Substitutions in a minibinder against ribosomal protein uL22

The target is the large ribosomal subunit protein uL22 from Chloroflexota.

Target sequence: MPTKAIFKNIRVSHKRIQLLANMVKGKNVNDALDILKFYPSPSAQHVYKAVKSAASNAENNDMLNPNRLVISTIFANKGLTIKRFKPMARGRAGRVSKFSSHLTVIVDEEA

Starting minibinder: DDEDDDEDEEVAQLFARFLLALKRGDNPEEVLRAARKAAKHENAKRKVKKVIRRYMKFGKLSPEFVRIIKKILKEID

Predicted complex (target, then binder):
């Protein structure tokens, strides 16, 4: 029975989150968590939390064995680029763009 | 910039294999092989060393495996 977790408004570019998602797609959840835990990128923590949340939901709500869970689907969508700009200093021309991404993780039990 | 992203994805997949080999902790030959592949990419050498040092700090490794890992660190340098 597939269990989903969706993390919205992750302040990491879609490209970086998608890279991390591709790295763990199809892997056992425990293996994926270990990979993400040790991967030398701060952005990996966002993916780690999403995978852990999906696995916890599967264990707690559906009583699934966490050792048998695999990541059946994981992908990132580009969220809105939020211009959070305060033209305070000088009209620092720039629009300060805040990238956001949405991460979807679906875990399923091995057959 | 964009090339970094492409290299990052390839490196990330090699890193995942390397990290899984480290997790097993009982197959030094596989760890060495995976580390060598990941370290072929210049941008990955420092990351591989960082991961190994972190794993040695938090991992529970046999003395023989620690010796192999130290050899890997020297080889990557």
């Amino acid at each position: 029975m597939p269990t989903k977790a969706i993390f919205k408004n992750i302040r990491v570019s879609h490209k970086r989150i998608q890279l991390l998602a591709n790295m763990v797609k199809g892997k056992n959840v425990n293996d994926a968590l270990d990979i993400l835990k040790f991967y030398p990128s701060p952005s990996a923590q966002h993916v780690y939390k999403a995978v852990k949340s999906a696995a916890s939901n599967a264990e707690n709500n559906d009583m699934l064995n966490p050792n048998r869970l695999v990541i059946s689907t994981i992908f990132a969508n580009k969220g809105l680029t939020i211009k959070r700009f305060k033209p305070m200093a000088r009209g620092r021309a720039g629009r300060v763009s805040k990238f956001s991404s949405h991460l979807t993780v679906i875990v399923d039990e091995e057959a | 910039d964009d090339e970094d992203d492409d290299e990052d994805e390839e490196v990330a997949q090699l890193f995942a294999r390397f990290l899984l080999a480290l997790k097993r902790g009982d197959n030094p030959e596989e760890v060495l092989r995976a580390a060598r592949k990941a370290a072929k990419h210049e941008n990955a050498k420092r990351k591989v060393k960082k991961v190994i040092r972190r794993y040695m700090k938090f991992g529970k490794l046999s003395p023989e495996f620690v010796r192999i890992i130290k050899k890997i660190l020297k080889e990557i340098d």

All structures here are computed, and every change in binding is a prediction drawn from the modelled interface, with nothing measured.

1. With E9R and L20N, the design underperforms the starting parent in silico by a wide margin. In the parent's first helix, E9 touches target L19 and hydrogen-bonds to target N22, while binder L20 rests against target D31 and I35. The variant has no reliable binding pose. A polar asparagine may cover I35 poorly, but the charge reversal could also be responsible.

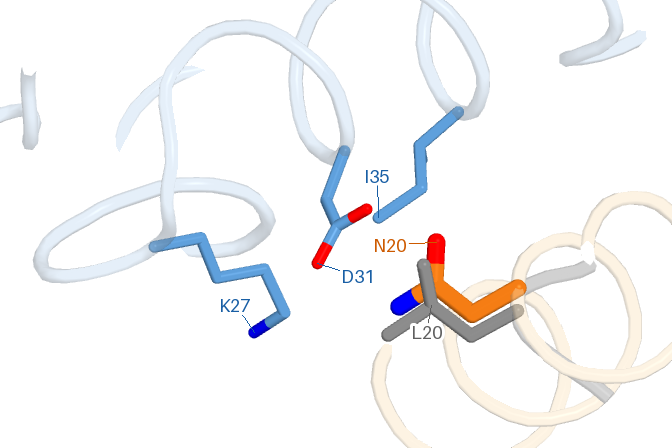
L20N is overlaid on the parent's pose near target K27, D31 and I35, with the old side chain gray, the new one orange and target residues blue. The close-ups each come from a single predicted structure, whose polar contacts are dashed; the text counts only contacts that most of the models share.

2. Combining A12Y and A16M also gives a design that severely underperforms in silico. Both alanines lie in helix 1, A12 against target L19, M23 and Y39, and A16 against target M23 and I35. The variant cannot be placed with confidence, perhaps because the larger side chains hold the helix away from this hydrophobic patch.

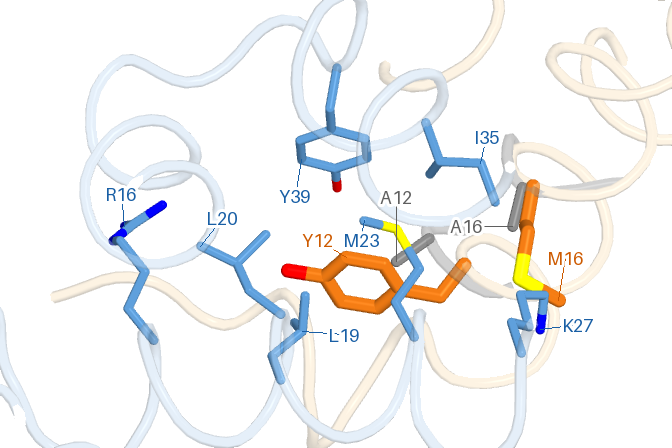
A12Y and A16M are overlaid on the parent's pose among target residues including L19, M23, I35 and Y39.

3. L19I, K23A and N43A together leave the design level with the parent in silico, and are not kept. Binder I19 retains the leucine's packing on target I35 and F38 and adds Y39. A23 still touches target D34 but gives up the lysine's salt bridges to D31 and D34, so a gain and a loss may cancel. Position 43, in helix 3, makes no lasting contact.

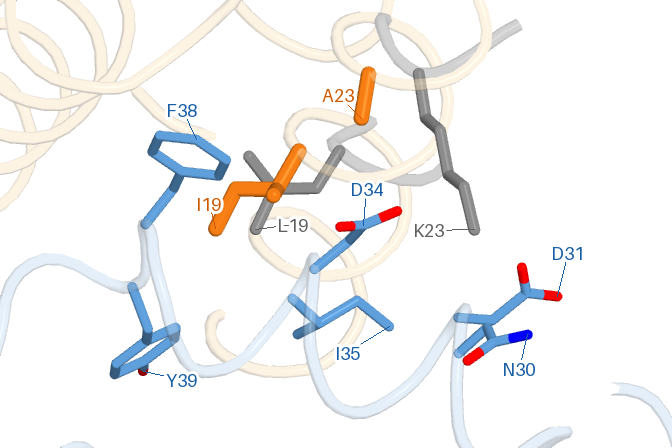
L19I and K23A are shown with target D31, D34, I35, F38 and Y39.

4. The design bearing E9L, A12S, F15Y and K23R heavily underperforms in silico. These helix 1 substitutions alter the parent's contacts with target L19, N22 and M23, the packing of F15 on target Y39 and P40, and the salt bridges of K23. No dependable pose emerges, and no single substitution can be blamed.

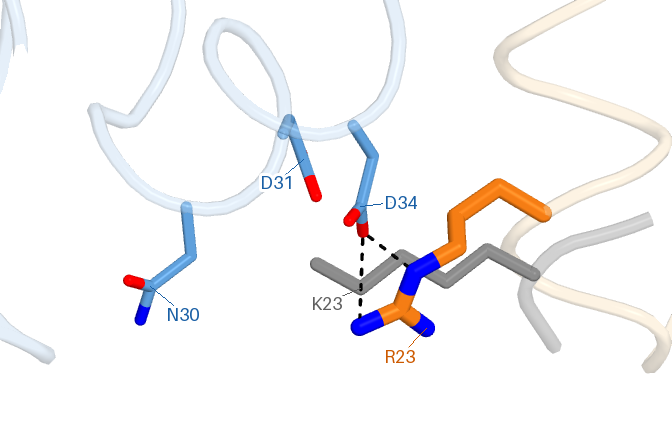
K23R is shown beside target N30, D31 and D34.

5. After D8E, A12D, V51I and Y55I, performance in silico is about unchanged, and the parent stays. The longer E8, in the N-terminal loop, settles on target L19, while D12 leaves that residue and hydrogen-bonds to target Y39. Position 12 can evidently hold a short polar group. In helix 3, I51 keeps the contact with target P40, but I55 loses the tyrosine's contact with target F38.

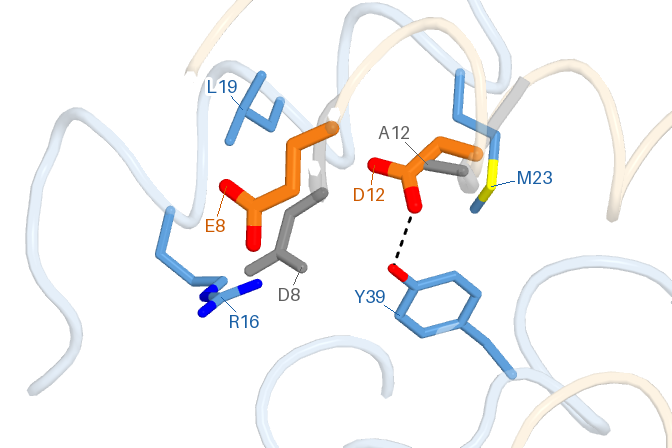
A12D and D8E are shown with target R16, L19, M23 and Y39.

6. E9P with Y55M likewise matches the parent in silico and is set aside. Proline, often tolerated at the start of a helix, stays on target L19 but cannot form the hydrogen bond to N22. M55 loses touch with target F38, which binder F15 now reaches. Neither lost contact appears essential.

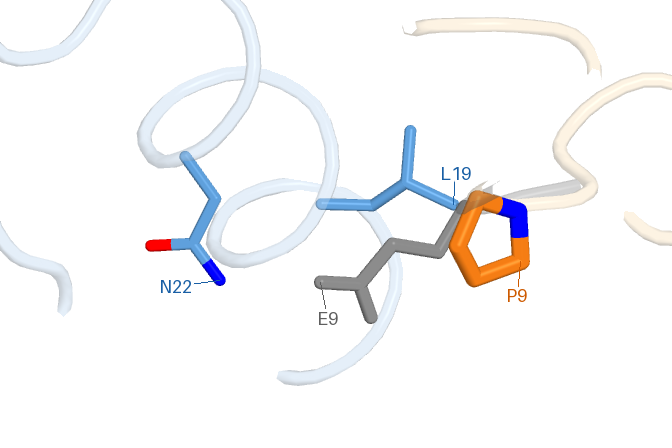
E9P is shown next to target L19 and N22.

7. Pairing D5Q with A16G produces a design that greatly underperforms in silico and lacks a credible pose. D5, in the loop, has no stable target contact in the parent, so A16G is the likelier cause. Glycine removes the methyl group that meets target M23 and I35, and it tends to destabilize helices.

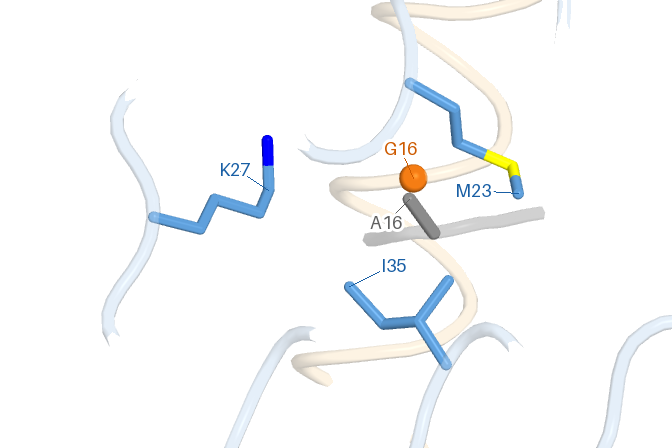
A16G is shown facing target M23, K27 and I35.

8. A12N and L19I yield a design that outperforms the parent in silico and replaces it. N12 gives up target L19, stays on M23 and hydrogen-bonds to Y39, while binder I19 extends its packing from target I35 and F38 to Y39. Both thus engage the same tyrosine. L19I brought no net gain in design 3, but its partners differed, so the credit cannot be divided.

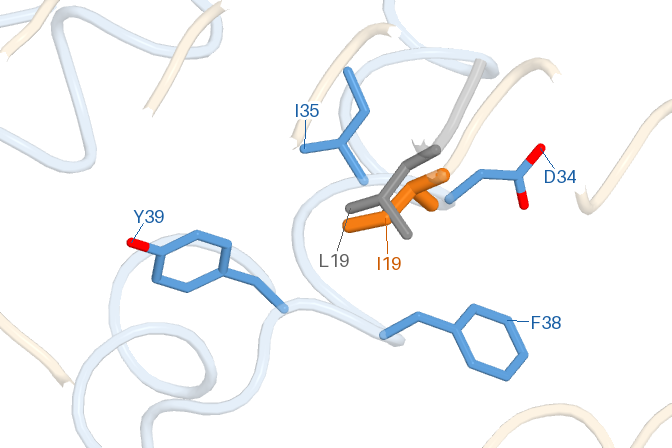
L19I is shown with target D34, I35, F38 and Y39.

9. Adding F15I, R24H, L32R and V48I, the next design outperforms its parent in silico, and all are carried forward. I15 packs on target Y39 as the phenylalanine did, and H24 just grazes target D31, while R32 in helix 2 and I48 in helix 3 make no steady contact. Binder K23 and R54 gain hydrogen bonds to the target backbone at N30 and K37, respectively. The substituted residues' own contacts do not explain the gain.

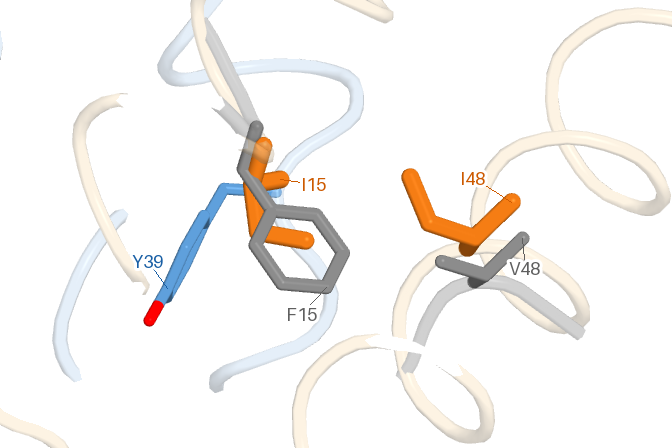
F15I and V48I are shown with target Y39.

10. With A39L and Y55M, the design outperforms in silico and becomes the parent. L39, in helix 2, does not engage the target, and M55 rests on target F38 as the tyrosine did. Binder H24 now hydrogen-bonds to target D31, while K23 trades its salt bridges and its bond to N30 for packing on F38. Since Y55M gave no gain in design 6, the benefit may depend on A39L or on the intervening substitutions.

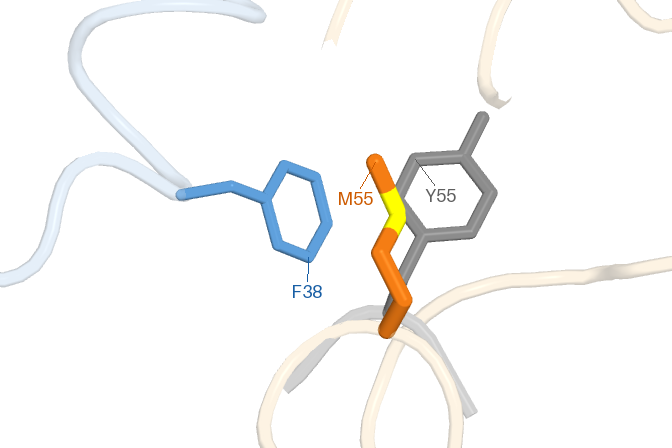
Y55M is shown against target F38.

11. The design carrying E3F, K23W and R54F underperforms in silico. F3, in the loop, finds no steady partner. W23 spreads over target D31, D34, I35 and F38, whereas the lysine touched only D34 and F38. F54 keeps target F38 but loses P40, and the pose shifts. Wider aromatic contact may not repay the loss of positive charge, particularly beside the target's aspartates.

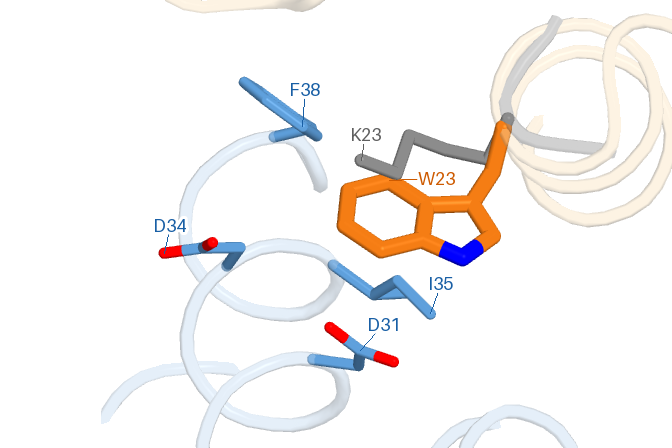
K23W is shown near target D31, D34, I35 and F38, with the parent overlaid on the new pose.

12. Substituting K23H and K47R makes the design underperform sharply in silico. H23 touches target D31 and I35 in place of D34 and F38, and R47, in helix 3, exchanges packing on target P40 for a hydrogen bond to Y39. The binder moves, and its N12 loses hold of target M23 and Y39. Disruption of that central contact plausibly outweighs the new bond.

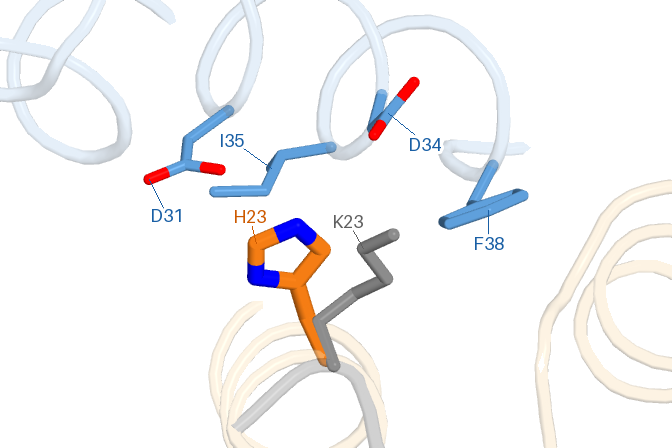
K23H is shown near target D31, D34, I35 and F38, with the parent superposed on the new pose.

13. D6L and E7A give a design that outperforms the parent in silico, and both are retained. Where D6 had no stable contact, L6 packs on target R16, L20 and Y39. A7 loses the glutamate's contact with target L19 but still hydrogen-bonds to Y39, using its backbone. The acidic loop seems to gain a hydrophobic anchor, although the two substitutions are not tested apart.

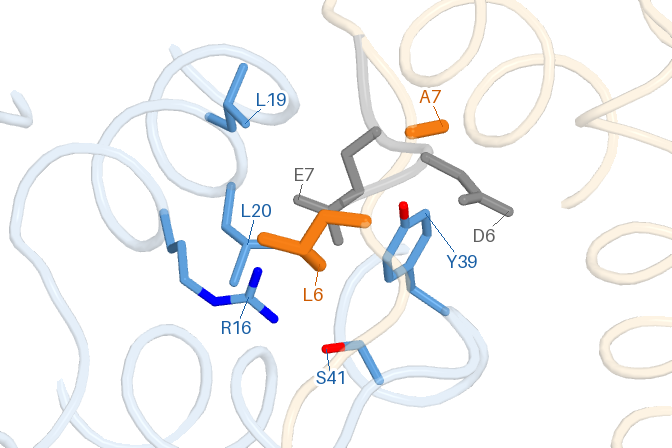
D6L and E7A are shown with target R16, L19, L20, Y39 and S41, with the parent overlaid on the new pose.

14. E9P and F58Y make little difference in silico, so the parent is unchanged. P9 swaps the hydrogen bond to target N22 for packing on target L19, again at no apparent cost. Y58, in helix 3, lies on target F38 just as the phenylalanine does.

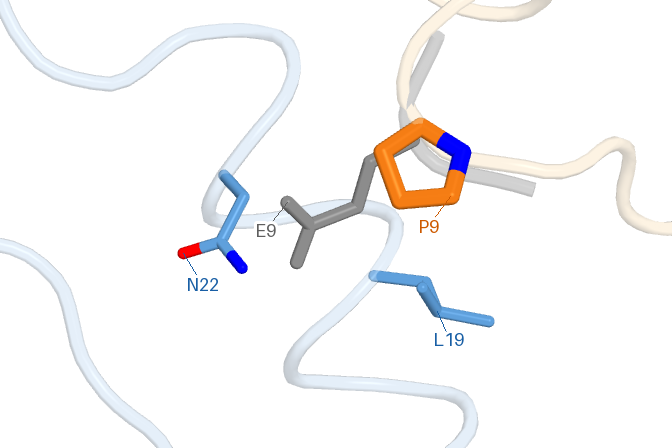
E9P is shown beside target L19 and N22.

15. With L6M, K23E and H24F, the design underperforms in silico by a large margin. M6 keeps target R16 and reaches L19 but leaves L20 and Y39. E23 brings a negative charge close to target D34, and F24 cannot reproduce the hydrogen bond to D31. Binder A7 and N12 also lose contacts with target Y39, and F58 with target F38. Charge repulsion is a plausible contributor.

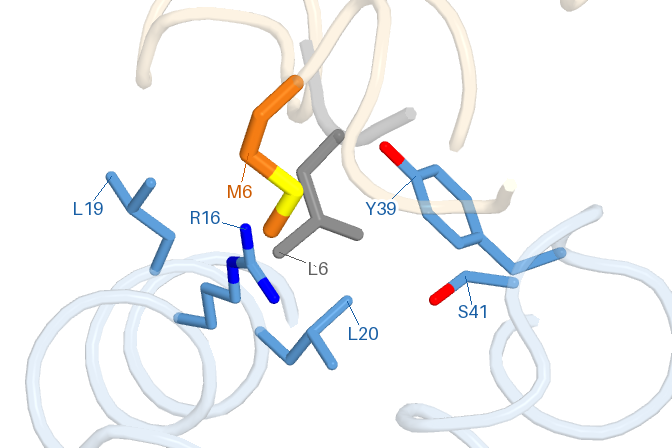
L6M is shown with target R16, L19, L20, Y39 and S41.

16. The combination of L6I, K23R and F58Y outperforms the parent in silico and is adopted. I6 packs on target R16, L19 and L20, giving up Y39. R23 keeps the contacts with target D34 and F38 and restores a salt bridge to D34, which suggests that arginine was not the main problem in design 4. Y58 stays on F38. As F58Y accompanied no change in design 14, positions 6 and 23 are the likelier sources of the gain.

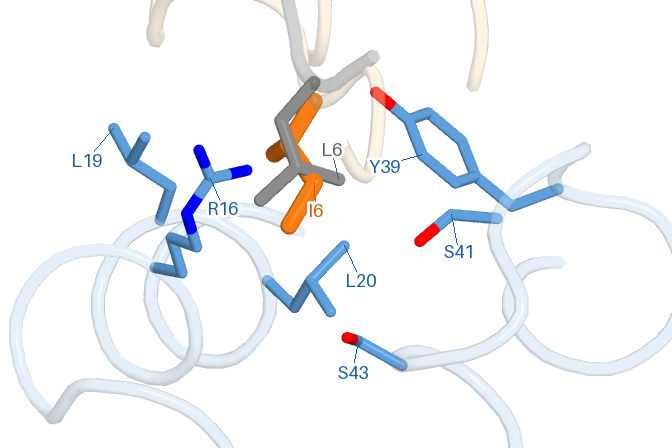
L6I is shown among target R16, L19, L20, Y39, S41 and S43.

Design 16 is the best overall. It far outperforms the starting minibinder in silico, and its interface is predicted with confidence.

Final minibinder: DDEDDIADEEVNQLIARFILALRHGDNPEEVRRAARKALKHENAKRKIKKVIRRMMKYGKLSPEFVRIIKKILKEID

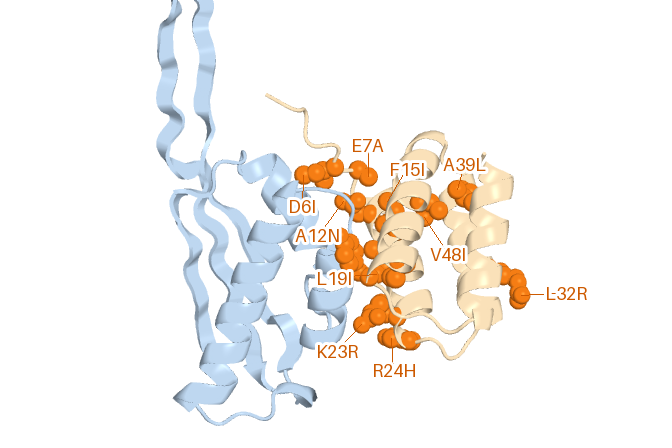
The final complex is shown with the target pale blue, the binder pale orange and side chains that differ from the start as orange spheres.

The predictions favor a binder whose first helix covers target M23, I35, F38 and Y39 with compact side chains: alanine at binder position 16, isoleucine at 15 and 19, leucine at 20, and at 12 an asparagine that hydrogen-bonds to Y39. Facing target D31 and D34, they favor arginine or lysine at 23 and a hydrogen-bonding histidine at 24. The loop does best with leucine or isoleucine at 6, against target R16 and L20, while the backbone of A7 bonds to Y39 and D4 bonds to R16, S41 and S43. Helix 3 encloses target F38 and P40 with K47, K50, V51, R54, M55 and Y58, and positions 55 and 58 tolerate some variation.

The predictions disfavor designs with a bulky residue at 12, methionine or glycine at 16, asparagine at 20, or an acidic or aromatic residue at 23, as well as shifts that pull N12 off target Y39. Because every substitution is tested alongside others, these preferences remain inferences from combinations.